Interviewer: The site's most distinctive residue is a loop glutamate with nonpolar neighbours. The target is a bacterial cupin type-2 domain-containing protein: MPNILRATDRPTDAPRTIKFEGGHYGADVSFFAVVSDPGKRVGLHVHPYTEIWMVQEGMVRFRAGEEIVEAEPGDIMIVEPETAHGFENIGDGVLKMMCIHDAPGITQTFLDPDDA

Our first parent sequence is a 90-residue minibinder: GMRERRAIAREIVRLIKRLPPERREEAIRAVARRLFRLESEEAYLLLRSTVVVALEVFEGDPAFFDVLRKLYFEVERRRAEFRAREARRR

Backbone model:
């Protein structure tokens, strides 16, 4: 069985952010390929595994634990398990980044239910 | 390590889930008081794991979820203060 997920096969009304859970394909990692407009944010949440972020385009304000950092294309951020984290697009254009989850499925627990 | 800590955390949460809903806040706060008294990185991490597991289990109970969310940040605040004290001793 070929394991090619063609972009052209996605529904036209699908979210721009891609959610990929590797467990469906025998992989031990999952990811979001984030596309976020200026000023949009994702509130604080936790995972029981490591998450790795790499900024591809735009500028992000990233919060992890006690740290608040701004990141640019090429920057890689590593979030340890059970650390509250979130982000905001602080640029004037689209934010694109890969958010890699060290698990075959994505588990997210938002610390404010209204942000889920 | 992390695997063992979450296994202990899951057992604690399982016991709390068996309680009537109105007793769960008292129970998690009792667990928190015991672990806070130990004043150790390991105890803070166990409590954090316990709260995180509870957040996963009780997302369908908004009132208790709010208690747990606040407790998560209290654990992290106390852990940060503890680590700052340890750093000053070196």
């Amino acid at each position: 069985m070929p394991n090619i997920l063609r972009a052209t096969d996605r529904p036209t009304d699908a979210p721009r952010t891609i959610k990929f859970e590797g467990g469906h394909y025998g992989a031990d990692v999952s990811f979001f390929a984030v596309v976020s407009d200026p000023g949009k944010r994702v509130g604080l949440h936790v995972h029981p595994y490591t998450e790795i972020w790499m900024v591809q385009e735009g500028m992000v304000r990233f919060r992890a634990g006690e740290e608040i950092v701004e990141a640019e294309p090429g920057d890689i951020m590593i979030v340890e398990p059970e650390t509250a984290h979130g982000f905001e697009n602080i640029g004037d254009g689209v934010l694109k980044m890969m958010c890699i989850h060290d698990a075959p499925g994505i588990t997210q627990t938002f610390l404010d239910p209204d942000d889920a | 390590g992390m695997r063992e800590r979450r296994a202990i955390a899951r057992e604690i949460v399982r016991l709390i889930k068996r309680l009537p809903p109105e007793r769960r806040e008292e129970a998690i706060r009792a667990v928190a008081r015991r672990l806070f008294r130990l004043e150790s990185e390991e105890a803070y991490l166990l409590l954090r794991s316990t709260v995180v597991v509870a957040l996963e289990v009780f997302e369908g109970d908004p009132a208790f979820f709010d208690v747990l969310r606040k407790l998560y940040f209290e654990v992290e605040r106390r852990r940060a203060e503890f680590r700052a004290r340890e750093a000053r001793r070196r």

What are your answers based on?

Designer: Every structure and outcome is computed, not measured. That glutamate is the target's Glu82, and all mutations are in the binder.

Interviewer: What happens to affinity when Val52Arg/Arg69Met is introduced?

Designer: Predicted affinity falls sharply, and no reliable complex emerges. In the parent, Val52 on helix 3 rests against the target's Val46 and Glu82, while Arg69 on helix 4 hydrogen-bonds to the Leu111 backbone. Arginine may crowd the first spot, and methionine's side chain cannot make that bond. Either could be responsible.

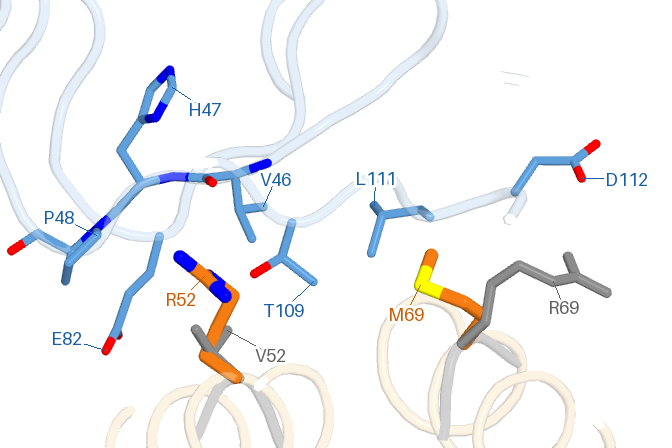
Val52Arg/Arg69Met overlaid on the parent's pose near target Val46, Glu82 and Leu111, with old side chains gray, new ones orange and target residues blue. Throughout, dashed lines are the polar contacts of just the one model drawn; the description keeps to bonds found in a majority of the models.

Interviewer: How's binding affected by Ser49Lys/Tyr72Asn/Phe73Val?

Designer: Very negatively, in a prediction that leaves the placement uncertain. The parent's Ser49 hydrogen-bonds to Glu82. Its Tyr72 lies against Val46, Ala84 and Leu111 and bonds to the backbone of Glu82 and Ala84, while its Phe73 covers Leu44 and Leu111. Shrinking both rings probably strips away nonpolar contact.

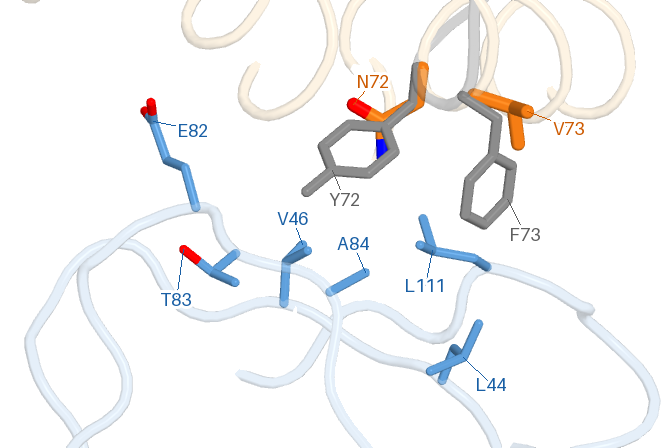
Tyr72Asn/Phe73Val overlaid on the parent's pose near target Leu44, Val46, Ala84 and Leu111.

Interviewer: What does Ser49Lys alone do to affinity?

Designer: Reduces it greatly, by prediction, again without a trustworthy pose. Lysine complements Glu82 in charge, but is probably too long to replace serine's close hydrogen bond. This mutation could explain the previous result by itself, so we cannot blame the rings' removal.

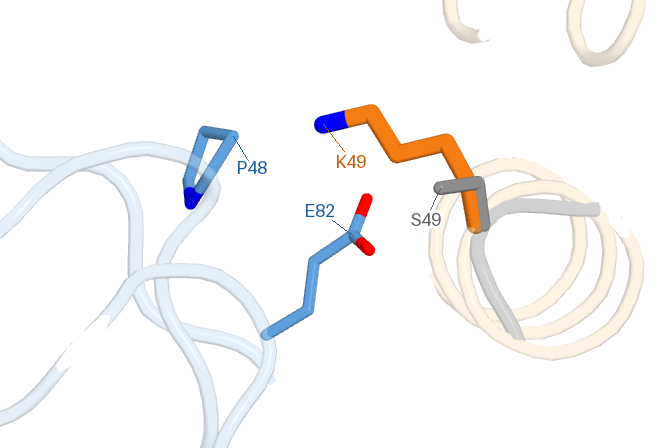
Ser49Lys overlaid on the parent's pose near target Pro48 and Glu82.

Interviewer: Would Arg6Leu/Ser49Gln/Phe65Tyr hurt the binder's grip?

Designer: Yes, modelled binding weakens severely and no dependable arrangement appears. Leucine cannot keep the salt bridge from Arg6, on helix 1, to Glu82. Glutamine lengthens position 49, and tyrosine adds a hydroxyl where Phe65 meets the target's Thr109. Their effects cannot be separated.

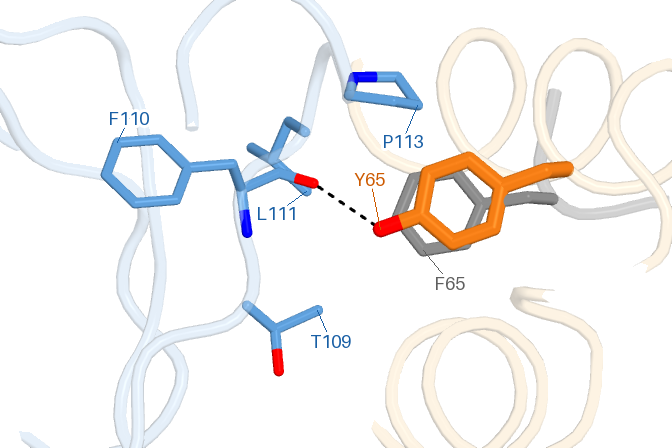
Phe65Tyr near target Thr109, Phe110, Leu111 and Pro113.

Interviewer: Does Glu59Gln/Phe73Tyr favour binding or disfavour it?

Designer: Favours it, the prediction says, so this becomes the parent sequence. The binder's loop residue 59, previously without steady contact, now brushes Thr109. Tyr73 keeps Leu111 but lets go of Leu44, and the binder's Met2 gains Pro48. Removing a negative charge may suit this acidic target, but neither mutation is isolated.

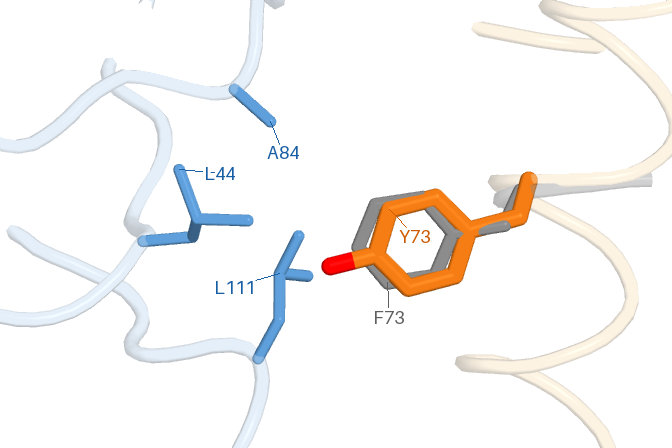
Phe73Tyr near target Leu44, Ala84 and Leu111.

Interviewer: Say whether Arg6Tyr/Tyr72Asp/Ala80Ile raises binding.

Designer: It doesn't; it lowers predicted binding drastically, leaving no credible pose. Arg6's salt bridge is forfeited, and a short, charged aspartate replaces the ring that covered Val46, Ala84 and Leu111. Both are plausible causes. The binder's Ala80 only grazed the target's Glu66.

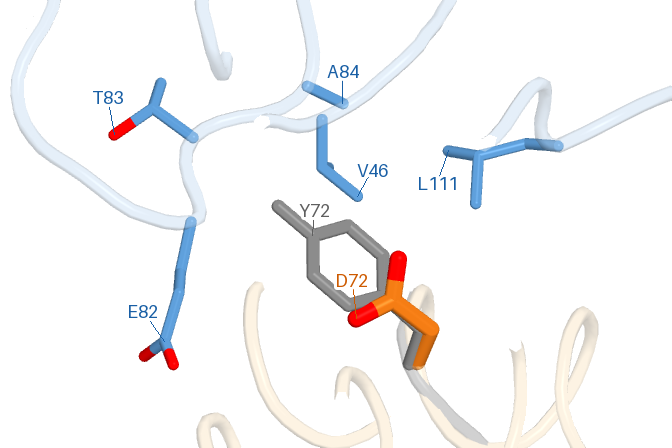
Tyr72Asp overlaid on the parent's pose near target Val46, Glu82, Ala84 and Leu111.

Interviewer: What happens to affinity with Leu45Met/Ser49Arg/Val52Ile?

Designer: Expected affinity drops steeply, and the binder cannot be placed with confidence. All three positions on helix 3 face Glu82, Leu45 only glancingly. Arginine at 49 may repeat lysine's problem of length, though the extra bulk at 52 could contribute.

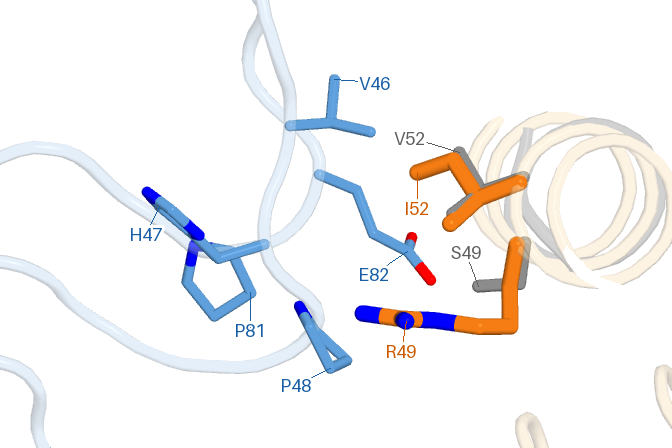
Ser49Arg/Val52Ile overlaid on the parent's pose near target Val46, Pro48 and Glu82.

Interviewer: How's binding affected by Glu56Arg?

Designer: It isn't, really, in the model, so the parent stays. Glu56 on helix 3 skimmed Thr109. Arginine reaches the target's Thr107, while Met2 loses Pro48, and perhaps these changes cancel.

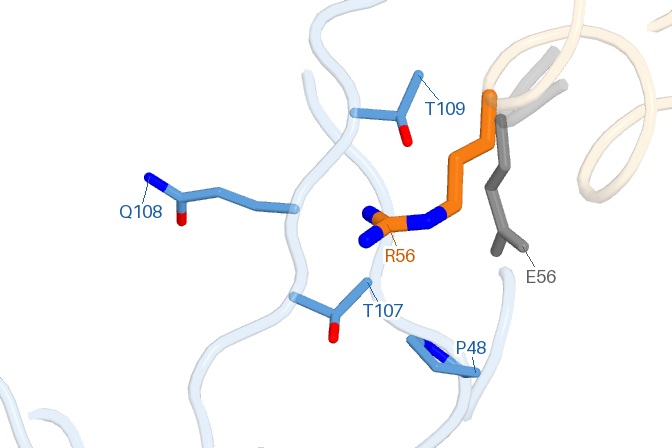
Glu56Arg near target Pro48, Thr107 and Thr109.

Interviewer: And what does Ala80Tyr do to affinity?

Designer: Leaves it about the same, as computed, and it isn't kept. The ring on helix 4 lies against Glu66, which alanine hardly reached. Extra contact at this edge apparently adds little.

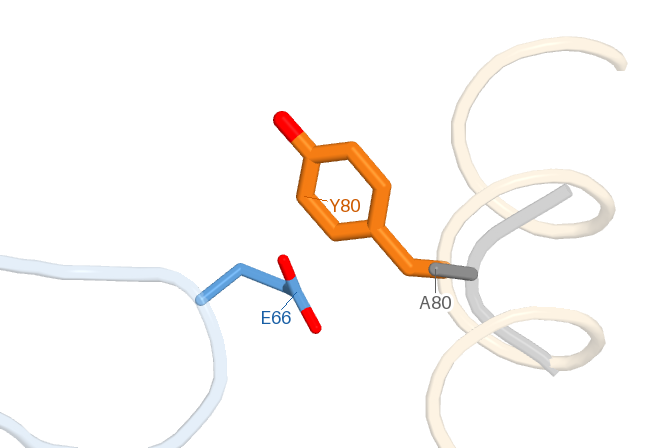
Ala80Tyr beside target Glu66.

Interviewer: Would Met2Leu hurt the grip?

Designer: No, it is predicted to improve it, and this is the new parent. Methionine, at the start of helix 1, touched Pro48, Pro81 and Glu82. Leucine keeps only Pro81, while Arg6 now also packs against Glu82. The shorter side chain may suit the proline and leave its neighbour room.

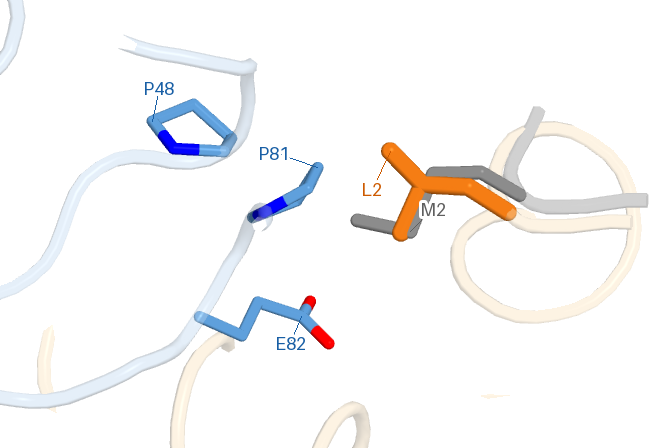
Met2Leu near target Pro48, Pro81 and Glu82.

Interviewer: Does Val53Ala/Glu56Arg favour binding?

Designer: It disfavours it, by prediction. Position 53 has no lasting target contact either way. Arg56 reaches Thr107 and Val52 gains Val46, but Arg6 loses its packing and salt bridge with Glu82, and Tyr73 loses a Leu44 contact present in this parent. Since Glu56Arg was neutral earlier, I suspect that trimming Val53 loosens the binder's helices.

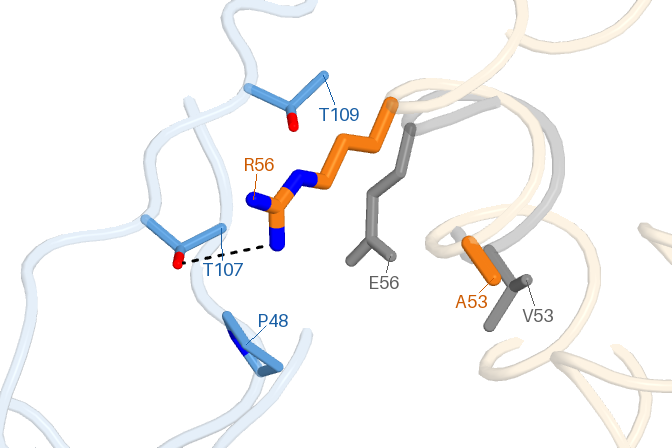
Val53Ala/Glu56Arg near target Pro48, Thr107 and Thr109.

Interviewer: Say whether Arg6Gln/Leu15Arg/Glu56Arg raises binding.

Designer: It does in the model, and all three carry forward. Gln6 trades arginine's salt bridge for hydrogen bonds to Glu82 and the Pro48 backbone, which suits an amide. Arg15, like the leucine before it, makes no steady target contact, and Arg56 skims Thr107 and Thr109. Val52 gains Val46, while Tyr73 loses Leu44. Gln6 is a tempting explanation, but it is never tested alone.

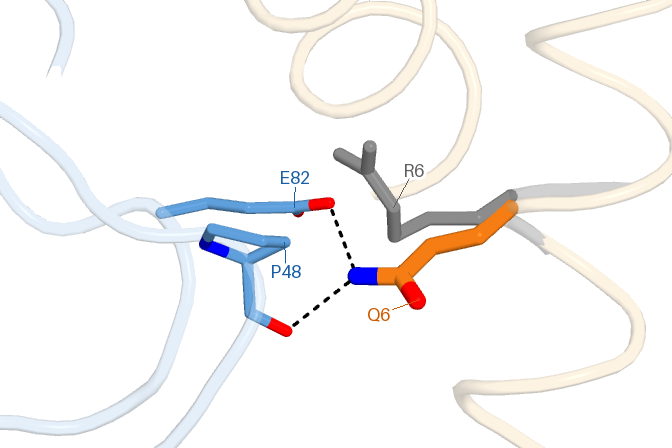
Arg6Gln near target Pro48 and Glu82.

Interviewer: What happens to affinity with Leu2Phe/Val52Ser/Phe65Lys?

Designer: Predicted affinity falls a long way. Phe2 spreads over Pro48, Pro81 and Glu82, but Ser52 loses Val46, and Lys65 gives up Thr109 and Pro113, only grazing Phe110. Glu82 gains a salt bridge from Arg56, yet loses the one from the binder's Arg48, which now bonds to Thr83. Ser49's bond to Glu82 and Gln6's to Pro48 also go. Losing nonpolar anchors may unsettle the polar network.

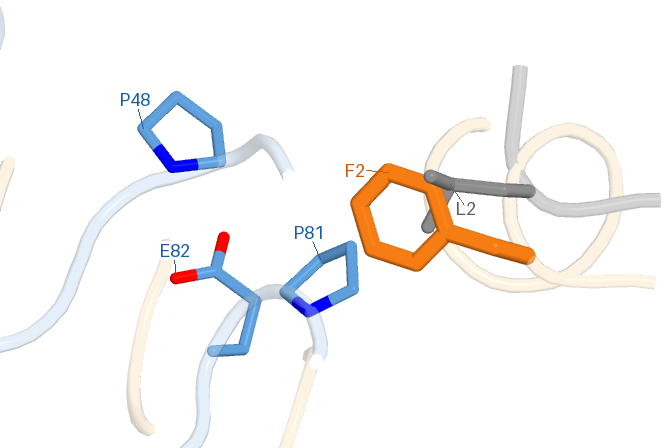
Leu2Phe near target Pro48, Pro81 and Glu82.

Interviewer: How's binding affected by Arg48His/Phe65Tyr/Tyr72Met?

Designer: Very badly, according to the prediction, with no convincing complex. The parent's Arg48 pairs with Glu82 and bonds to the Pro81 backbone, whereas histidine is shorter and mostly neutral. Methionine lacks Tyr72's ring and hydroxyl, and Tyr65 makes a packing residue more polar. Any of them could matter.

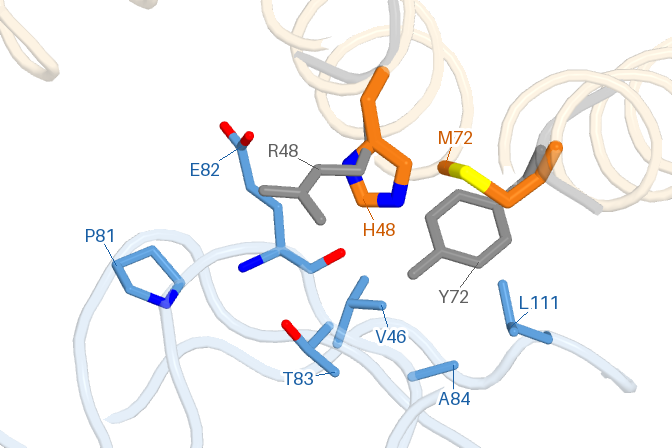
Arg48His/Tyr72Met overlaid on the parent's pose near target Val46, Pro81, Glu82 and Ala84.

Interviewer: What does Arg5Leu/Leu45Met/Arg56Leu do to affinity?

Designer: Reduces it, as modelled. Position 5 on helix 1 loses its faint touch on Glu82, positions 45 and 56 keep their marginal contacts, and Val52 loses Val46. Removing two positive charges near an acidic target may hurt, but the contacts don't settle it.

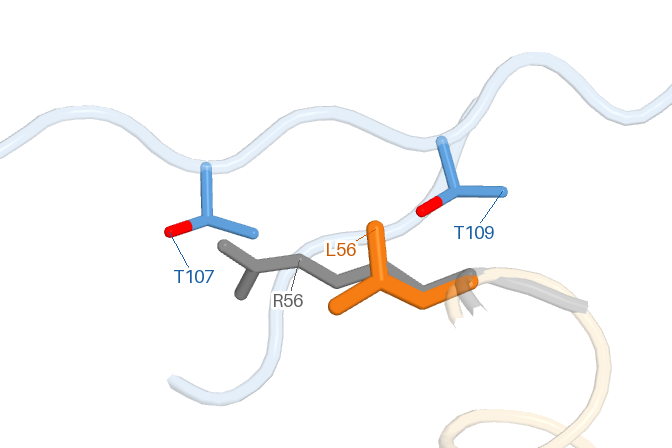
Arg56Leu near target Thr107 and Thr109.

Interviewer: Would Val52Ile hurt the grip?

Designer: Yes, predicted binding weakens. Isoleucine still meets Val46 and Glu82, and Arg5 gains a salt bridge to Glu82, but Phe65 loses Thr109. One extra carbon may be enough to shift the fit.

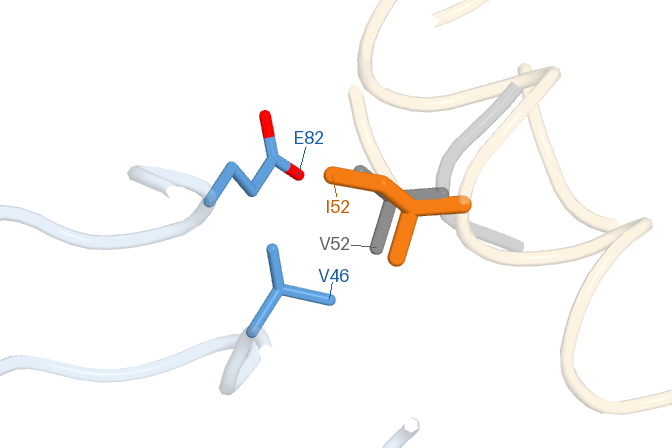
Val52Ile near target Val46 and Glu82.

Interviewer: Which design comes out best?

Designer: The one carrying Met2Leu/Arg6Gln/Leu15Arg/Glu56Arg/Glu59Gln/Phe73Tyr, with a confidently modelled interface and far better predicted binding than the start: GLRERQAIAREIVRRIKRLPPERREEAIRAVARRLFRLESEEAYLLLRSTVVVALRVFQGDPAFFDVLRKLYYEVERRRAEFRAREARRR

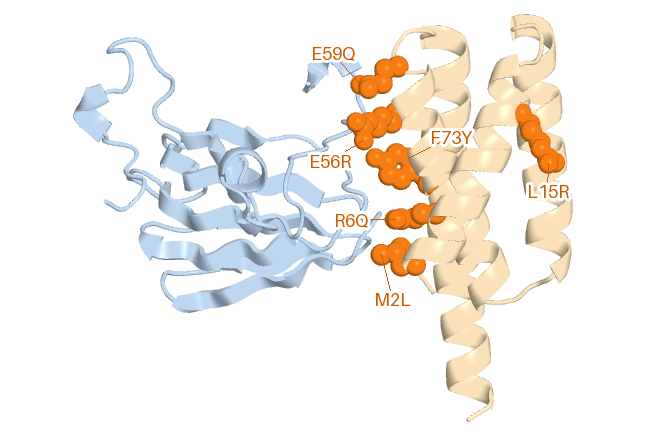
The final complex, with the target pale blue, the binder pale orange and side chains that differ from the start as orange spheres.

Interviewer: So what does this target want from a binder?

Designer: The predictions favour surrounding its Glu82 with well-fitted polar partners: Arg48 for a salt bridge, and Gln6 and a small Ser49 for hydrogen bonds. Around these they favour nonpolar packing, with Leu2 on Pro81, Val52 on Val46, Phe65 on Thr109 and Pro113, and Arg69 and Tyr73 against Leu111. Tyr72 links the two regions, its ring covering nonpolar residues while it bonds to the target's backbone.

They argue against long side chains at 49, even positive ones, and against enlarging Val52. Replacing Arg48, Phe65 or Tyr72 also looks risky, though that evidence comes only from combined mutations. Extra contact at the rim, as from positions 56 and 80, brings no predicted gain by itself.